# Nanobody design against a Thermoplasmata hydrogenase maturation protease

The target is a hydrogenase maturation protease from Thermoplasmata, and the sequence used may be a single domain of the protein. The binder is a 124-residue nanobody (VHH). All structures and effects described here come from computational prediction, and none has been measured.

Target sequence: MSKIIVGVGNPLLGNDGIGIIIADMLRDMFKDIYYDIKIESSMAGGIEICEMIAGFDFAIIIDAYMGENEGNVRELSIDEYEGRVSHDVNFASAYNTLKNYIKMPELRIIGIEISDVDFGEISEEVKKAIPVVLNKIEEIMREKNACRES

Starting nanobody: QVQLQESGGGLVQTGGSLRLSCKASGRTSILKELAWSRQAPGKQREFVASIKVRNGGTYYSGSVKGRFTVSRDNAKETVYLQMNDLKPEDSAVYYCAALRVLYPGYSYENTIYWGRGTQVTVSS

Backbone model:
């Protein structure tokens, strides 16, 4: 089972860099544990992310989304996940269209709620989300390895 | 519709000082934050310092805190970076950046303006 994790964000924009930070941490955590997983970082919009994950069996997207409860962690459905609009196409539209023509992965989306975007480092509230996201991803990875059924 | 022009780069000895300037022009009323970033050869562009337009709040990366000071002159539409106690590791192209007021679902094309950069070289 080929797997990819994509951390999405802009590392120059404070809280919006959280997906990138988590991807970097996962790369260190998983390097001696999982050998069948690719971990990528991207600042791109929905079409590029769809191209990046195409052909994999399983994908996790880690991205920030705007809201009032900074630091909240949720698993998002594809319909809830707008992603980063690219060429007037959001992620869900691109994924659902491509799924009809090429292999697209089973998809899990981990969202981190942020209240604003500014230059600098992530806020203390968003830092508190890091262990929550890491634990969730480890749980998903255990599920995918334990759920190898014939 | 926002243009950023950096100036003040150059060659300086270790321990020396430089002051960078960035003049903003065009539709500057939509800007919420101005910043400096830098990129050394073969490295990723990194955040250096920022200043919020509304309240003047400043933020610094850990590598420059205590040595660099960002400030702004509203009348001149200019942001400054005072760099003191410079080290060879500070050598980079320094970019001015401006962040506009954001919409839900923003993208890079709609949110950040970049200057062309100014070279800072710190010799040992």
């Amino acid at each position: 089972m080929s797997k990819i994790i994509v951390g999405v964000g802009n590392p120059l924009l404070g809280n919006d860099g959280i997906g990138i930070i988590i991807a970097d941490m996962l790369r260190d955590m998983f390097k001696d544990i999982y050998y069948d997983i690719k971990i990528e970082s991207s600042m791109a919009g929905g079409i590029e992310i769809c191209e990046m994950i195409a052909g994999f069996d399983f994908a996790i997207i880690i991205d920030a989304y705007m809201g009032e409860n900074e630091g909240n962690v949720r698993e998002l459905s594809i319909d809830e996940y707008e992603g980063r609009v690219s060429h007037d196409v959001n992620f869900a539209s691109a994924y659902n269209t491509l799924k009809n023509y090429i292999k697209m992965p089973e998809l899990r989306i981990i969202g981190i709620e942020i209240s604003d975007v500014d230059f600098g480092e992530i806020s203390e509230e968003v830092k508190k989300a890091i262990p929550v996201v890491l634990n969730k991803i480890e749980e998903i990875m255990r599920e995918k390895n334990a759920c190898r059924e014939s | 519709q926002v243009q950023l022009q950096e100036s003040g780069g150059g060659l300086v000895q270790t321990g020396g000082s430089l002051r960078l300037s960035c003049k903003a022009s065009g539709r500057t009323s939509i800007l919420k934050e101005l910043a400096w970033s830098r990129q050394a050869p073969g490295k990723q562009r990194e955040f250096v310092a920022s200043i919020k337009v509304r309240n003047g709040g400043t933020y610094y990366s850990g590598s420059v805190k205590g040595r660099f000071t960002v400030s702004r002159d509203n009348a001149k539409e200019t942001v400054y970076l005072q760099m003191n106690d410079l080290k060879p590791e500070d050598s980079a192209v320094y970019y001015c950046a401006a962040l506009r007021v954001l919409y839900p679902g923003y993208s890079y094309e709609n949110t950040i303006y970049w200057g062309r950069g100014t070279q800072v070289t710190v010799s040992s």

The site is made mostly of loops, with some strand and helix, and includes target residues L12, L13 and the stretch from D116 to G120. In the starting model, the target's F119 lies against binder residues from all three CDRs and the framework. Numbering is sequential along each chain and follows no antibody scheme. Each design is compared with the baseline, meaning the best design up to that point, and all mutations are in the binder.

Design 1. A97Q is predicted to weaken binding. In the baseline, A97 in CDR3 packs against the target's F119. With glutamine there, the complex cannot be modelled with confidence, so the new contacts are unknown. A likely explanation is that the longer, polar side chain does not fit where a methyl group meets the aromatic ring. The starting nanobody remains the baseline.

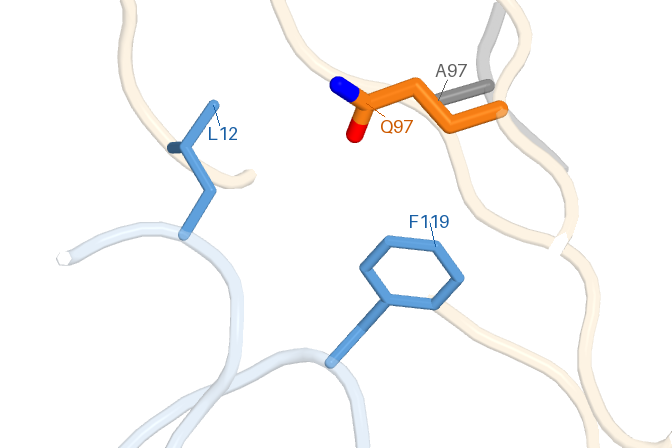
A97Q near target residues L12 and F119, with the old side chain in gray, the new one in orange and the target's residues in blue. Dashes in these pictures mark polar contacts in a single prediction; only those that persist from model to model count as bonds in the text.

Design 2. With L102D, binding is probably tighter than in the baseline, going by the prediction. L102 in CDR3 rests on the target's V117, whereas the aspartate has no consistent target contact. Elsewhere, binder Y103 takes up packing on V117, Y106 meets target R84 and Y108 meets target G9, while binder K32 loses its salt bridge to D116. The gain may come from a rearranged CDR3, with aspartate content to face solvent while its neighbors engage the target. L102D joins the baseline.

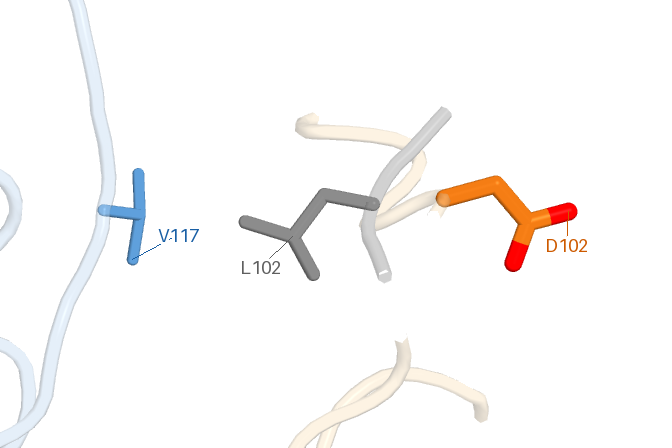
L102D shown with target residue V117.

Design 3. According to the prediction, L99T makes the binder worse at holding the target. L99 in CDR3 lies against the target's L13 and F119, and the threonine variant yields no reliable binding arrangement. Threonine is shorter, branches closer to the backbone and carries a hydroxyl, so it probably fills the space between these hydrophobic residues poorly. The baseline keeps L99.

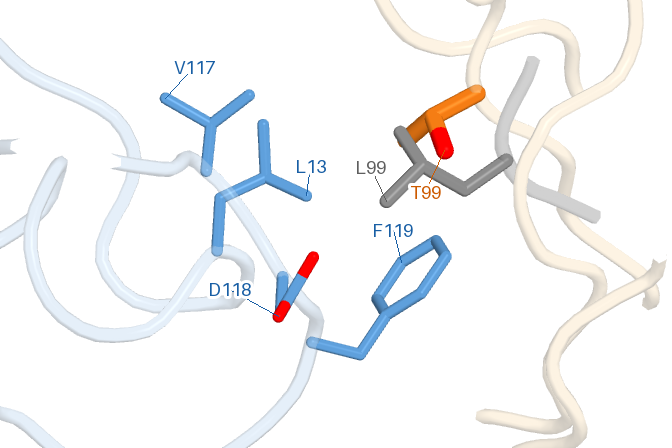
L99T among target residues L13, V117, D118 and F119.

Design 4. Computationally, the binder carrying E109S compares favorably with the baseline. E109 in CDR3 only grazes the target's S86, and serine makes no lasting contact. Around it, binder K32 regains its salt bridge to D116, V101 packs on V117, and Y103 trades its packing on V117 for a hydrogen bond to D116. Binder R45 and Y106 lose their contacts with target L12 and R84, respectively. Removing a negative charge may help near a site with several acidic residues, although the benefit of aspartate at 102 argues against a simple rule about net charge. E109S is carried forward.

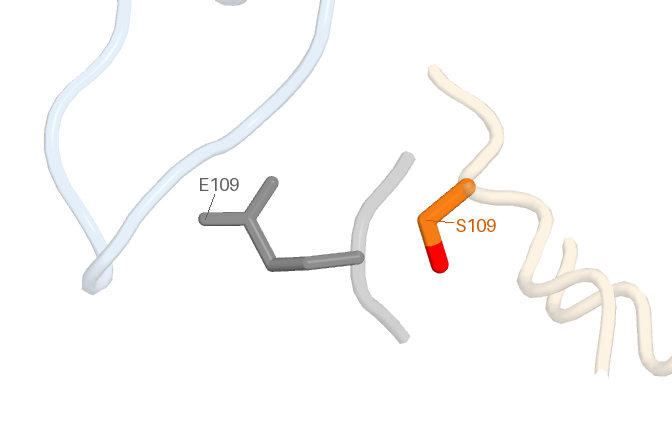
E109S, with the old binder laid onto the new pose and no target residue close enough to be drawn.

Design 5. A97F produces much weaker predicted binding. The alanine's contact with target F119 gives way to a complex too uncertain to interpret. Phenylalanine is hydrophobic and could in principle stack on another ring, yet it fails here, as glutamine does. Both are much larger than alanine, which points to lack of room as the shared problem. A97 stays.

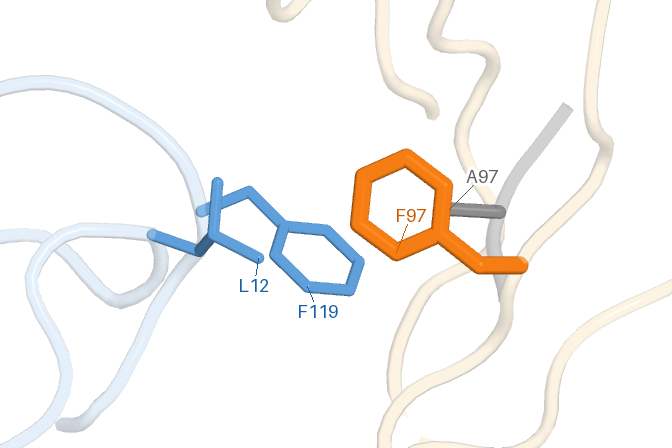
A97F beside target residues L12 and F119.

Design 6. The model rates P104S as probably tighter than the baseline. P104 in CDR3 just brushes the target's E82, and the serine has no persistent contact in this model. The new packing is elsewhere: binder L99 on target V117, S107 on E82 and Y108 on A64. Proline restricts the backbone, so replacing it plausibly lets CDR3 settle more closely against the target. P104S becomes part of the baseline.

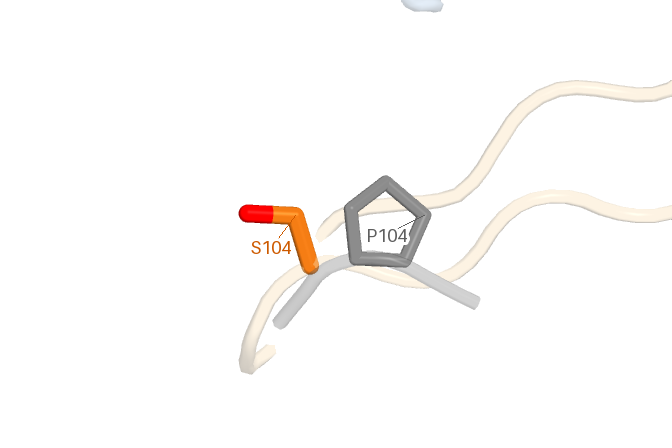
P104S, with no target residue near enough to be drawn.

Design 7. N110P is predicted to make the binder better at holding the target. N110 in CDR3 packs on the target's L13 and hydrogen-bonds to D16, and proline keeps only the packing. Binder S107 gains a hydrogen bond to the backbone of target G83, while L99 leaves V117. The lost bond to D16 appears dispensable, perhaps because the compact ring suits L13 and holds this part of the loop in a useful shape. Together with design 6, this suggests that the value of rigidity depends on where in the loop it is placed. N110P is kept.

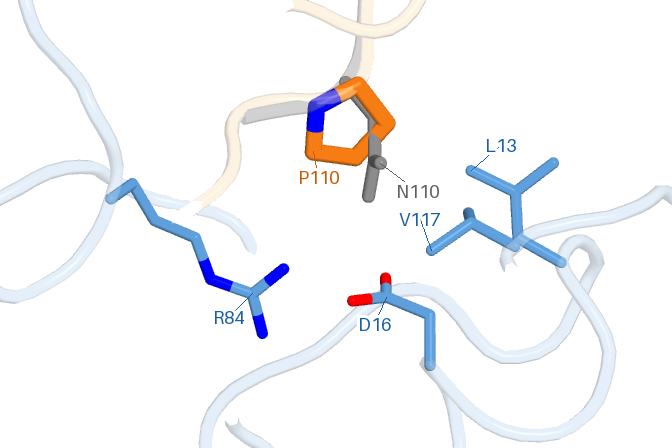
N110P with target residues L13, D16, R84 and V117.

Design 8. In the computed comparison, the binder carrying L99D falls far below the baseline. L99 here packs against the target's L13, D118 and F119, and no dependable pose is found with aspartate. The mutation would put a negative charge between hydrophobic side chains and next to the acidic D118. Both threonine and aspartate remove nonpolar surface, and the added charge may explain why aspartate costs more. L99 is retained.

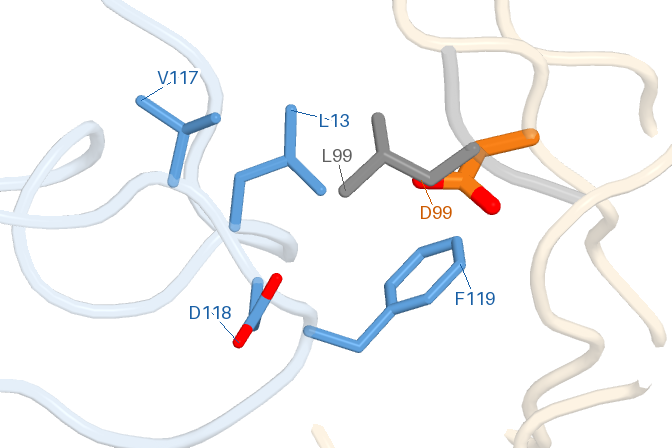
L99D and the nearby target residues L13, V117, D118 and F119.

Design 9. Y106M and S107G, made together in CDR3, produce tighter predicted binding. Y106 forms a backbone-to-backbone hydrogen bond with the target's M66. Methionine preserves it and adds packing on target Y65 and L76. S107 hydrogen-bonds to the backbone of target G83, whereas glycine uses its own backbone to bond to E82. Binder S109 loses a hydrogen bond to the backbone of V85. The flexible, nonpolar methionine may fit this hydrophobic patch better than a rigid ring, and glycine may ease the local turn, but the pair does not show which mutation matters. Both enter the baseline.

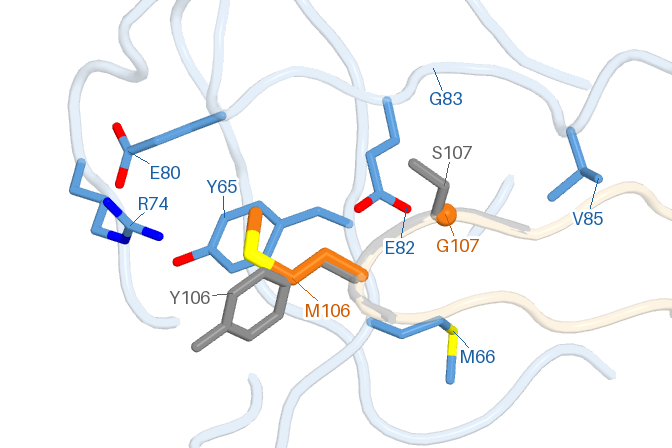
Y106M and S107G with target residues Y65, M66, R74, E80, E82, G83 and V85.

Design 10. K32P is probably looser than the baseline, according to the model. K32 in CDR1 hydrogen-bonds to the backbone of the target's V117 and at this stage forms a salt bridge with D118. Proline holds no regular contact with the target, and binder Y108 also comes off target Y65. The loss probably reflects the missing positive charge and hydrogen-bond donor beside an acidic loop, though proline could also distort CDR1. The baseline keeps K32.

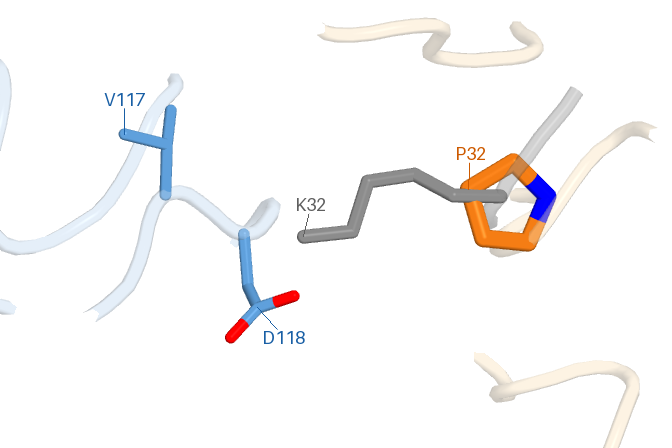
K32P next to target residues V117 and D118.

Design 11. By the prediction, G107A leaves the binder about as good at holding the target as before. The backbone hydrogen bond from G107 in CDR3 to the target's E82 is replaced by faint contacts with M66 and the stretch from E82 to V85. There seems to be room for a methyl group, and neither that bond nor the flexibility of glycine looks essential. With no clear gain, G107 stays.

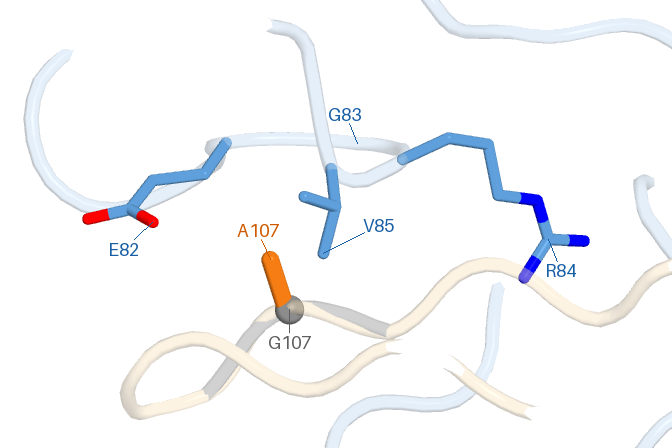
G107A alongside target residues E82, G83, R84 and V85.

Design 12. Computationally, the binder carrying P110L compares very unfavorably with the baseline. Leucine keeps the proline's packing on target L13 and also reaches V117, and binder K32 and Y103 gain polar contacts with D116. However, binder L99 loses its packing on D118, V101 on V117 and Y108 on Y65. The larger side chain may displace its neighbors while giving up the proline's hold on the backbone. Since proline also outperforms asparagine, loop shape probably matters more here than extra contact. P110 is retained.

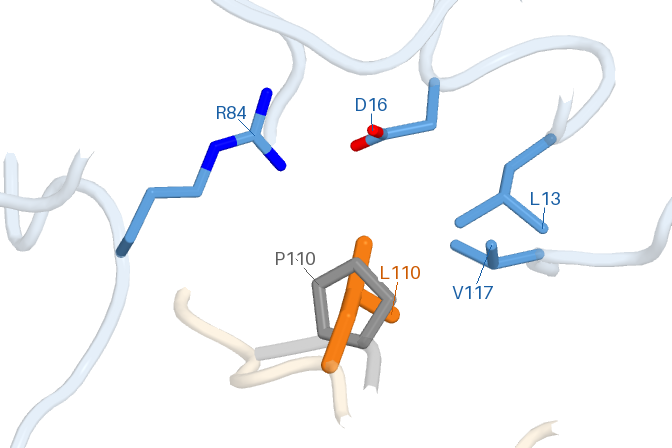
P110L with target residues L13, D16, R84 and V117.

Design 13. S50F leaves predicted binding essentially unaltered. S50 in CDR2 touches the target's F119, and phenylalanine packs on both F119 and D118. Meanwhile binder Y59 loses its contact with target G120, so the gain and loss may cancel. Unlike position 97, this side of F119 tolerates a large ring. The baseline keeps S50.

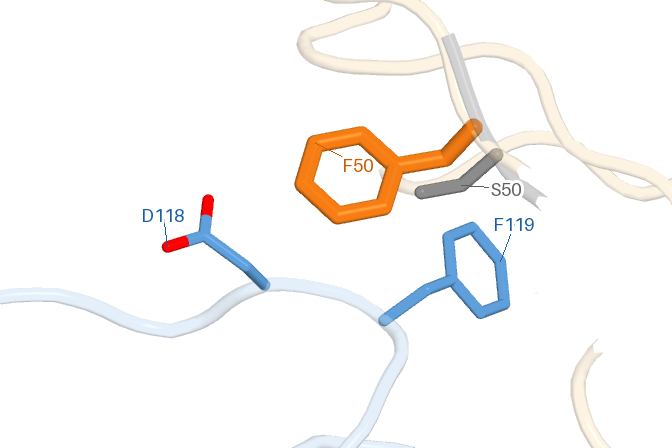
S50F against target residues D118 and F119.

Design 14. The combination of K32Y and Y59L is modelled as far looser than the baseline. In CDR1, tyrosine hydrogen-bonds to the target's D118 but gives up the lysine's salt bridge and its bond to the V117 backbone. In CDR2, Y59 packs on target G120, whereas leucine only skims F119 and G120. Binder S109 also loses its packing on V85. Losing the lysine's charge is a plausible contributor, consistent with K32P, but neither mutation is tested alone and the drop cannot be assigned to one. Both are discarded.

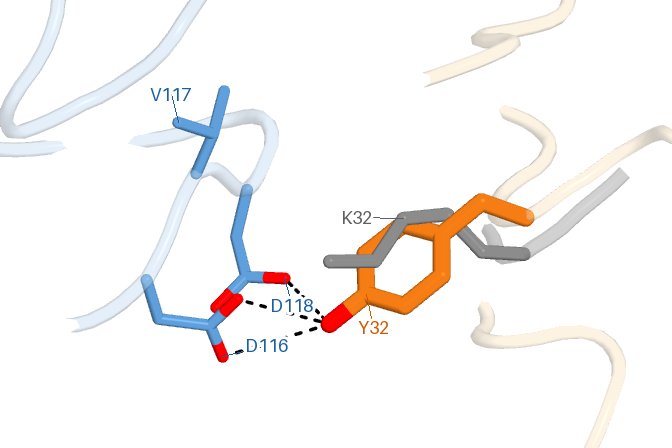
K32Y near target residues D116, V117 and D118.

Design 15. According to the prediction, Y59R makes the binder no better or worse at holding the target. The tyrosine's packing on target G120 is exchanged for hydrogen bonds from arginine to the backbone of F119 and E121. This stretch of target backbone apparently accepts either a flat ring lying against it or a long hydrogen-bond donor. Y59 remains in the baseline.

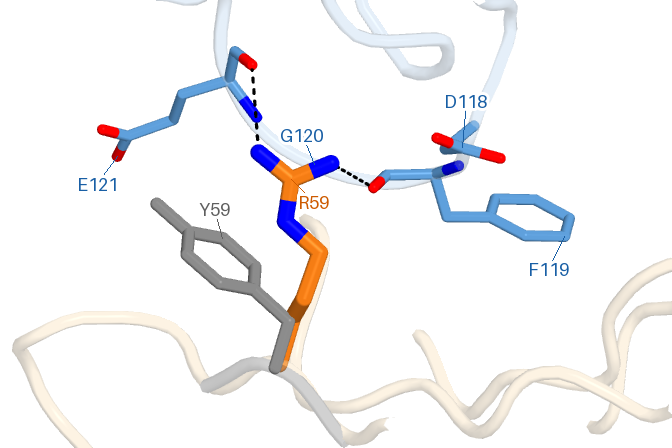
Y59R with target residues D118, F119, G120 and E121.

Design 16. Computationally, the binder carrying S104Y performs comparably to the baseline. S104 in CDR3 by now packs on the target's V85. Tyrosine keeps that contact, adds packing on E82 and hydrogen-bonds to the backbone of G83 and V85, while binder S109 loses its own contact with V85. The added contacts bring no clear benefit, which fits the idea that the gain in design 6 comes from removing proline. S104 is kept.

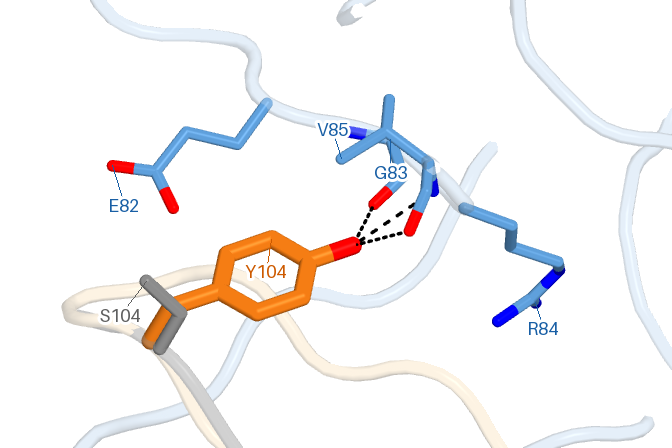
S104Y with target residues E82, G83, R84 and V85.

The best design overall is design 9, which carries L102D, P104S, Y106M, S107G, E109S and N110P, all in CDR3. Its predicted binding is far better than that of the starting nanobody, and its interface is modelled with confidence.

Final nanobody: QVQLQESGGGLVQTGGSLRLSCKASGRTSILKELAWSRQAPGKQREFVASIKVRNGGTYYSGSVKGRFTVSRDNAKETVYLQMNDLKPEDSAVYYCAALRVDYSGMGYSPTIYWGRGTQVTVSS

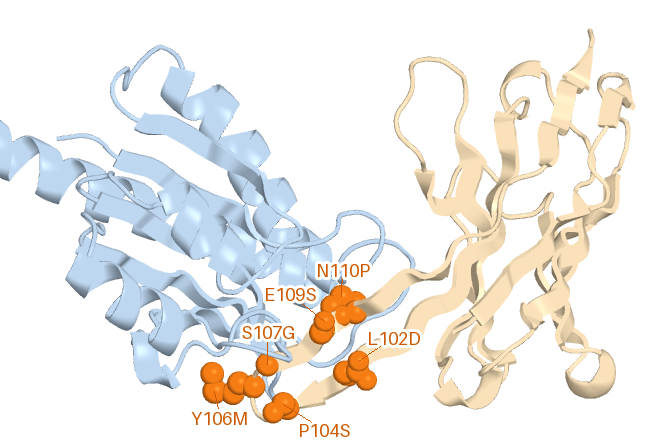
The whole final complex, with the target in pale blue, the binder in pale orange and the side chains that differ from the start as orange spheres.

The predictions favor a binder that encloses the target's F119, here with E33, A35, F47, S50, A97, L99 and I112, while framework W114 covers target L12. Position 97 appears to need a small side chain, and position 99 a hydrophobic one such as leucine that spans target L13 and F119. Lysine is the preferred residue tried at 32, where it pairs with the target's acidic loop at D116 or D118.

CDR3 supplies a further patch. Binder Y108, never mutated, packs on target D16, A64, Y65, M66, I114 and V117 and hydrogen-bonds to D16 and the V85 backbone. Around it, the predictions favor methionine at 106 paired with glycine or alanine at 107, proline at 110, aspartate at 102 and serine at 109. Positions 50, 59 and 104 accept some large alternatives without gain. The choices to avoid are bulk at 97, short polar or charged residues at 99, proline at 32 or 104, leucine at 110 and the K32Y and Y59L pair.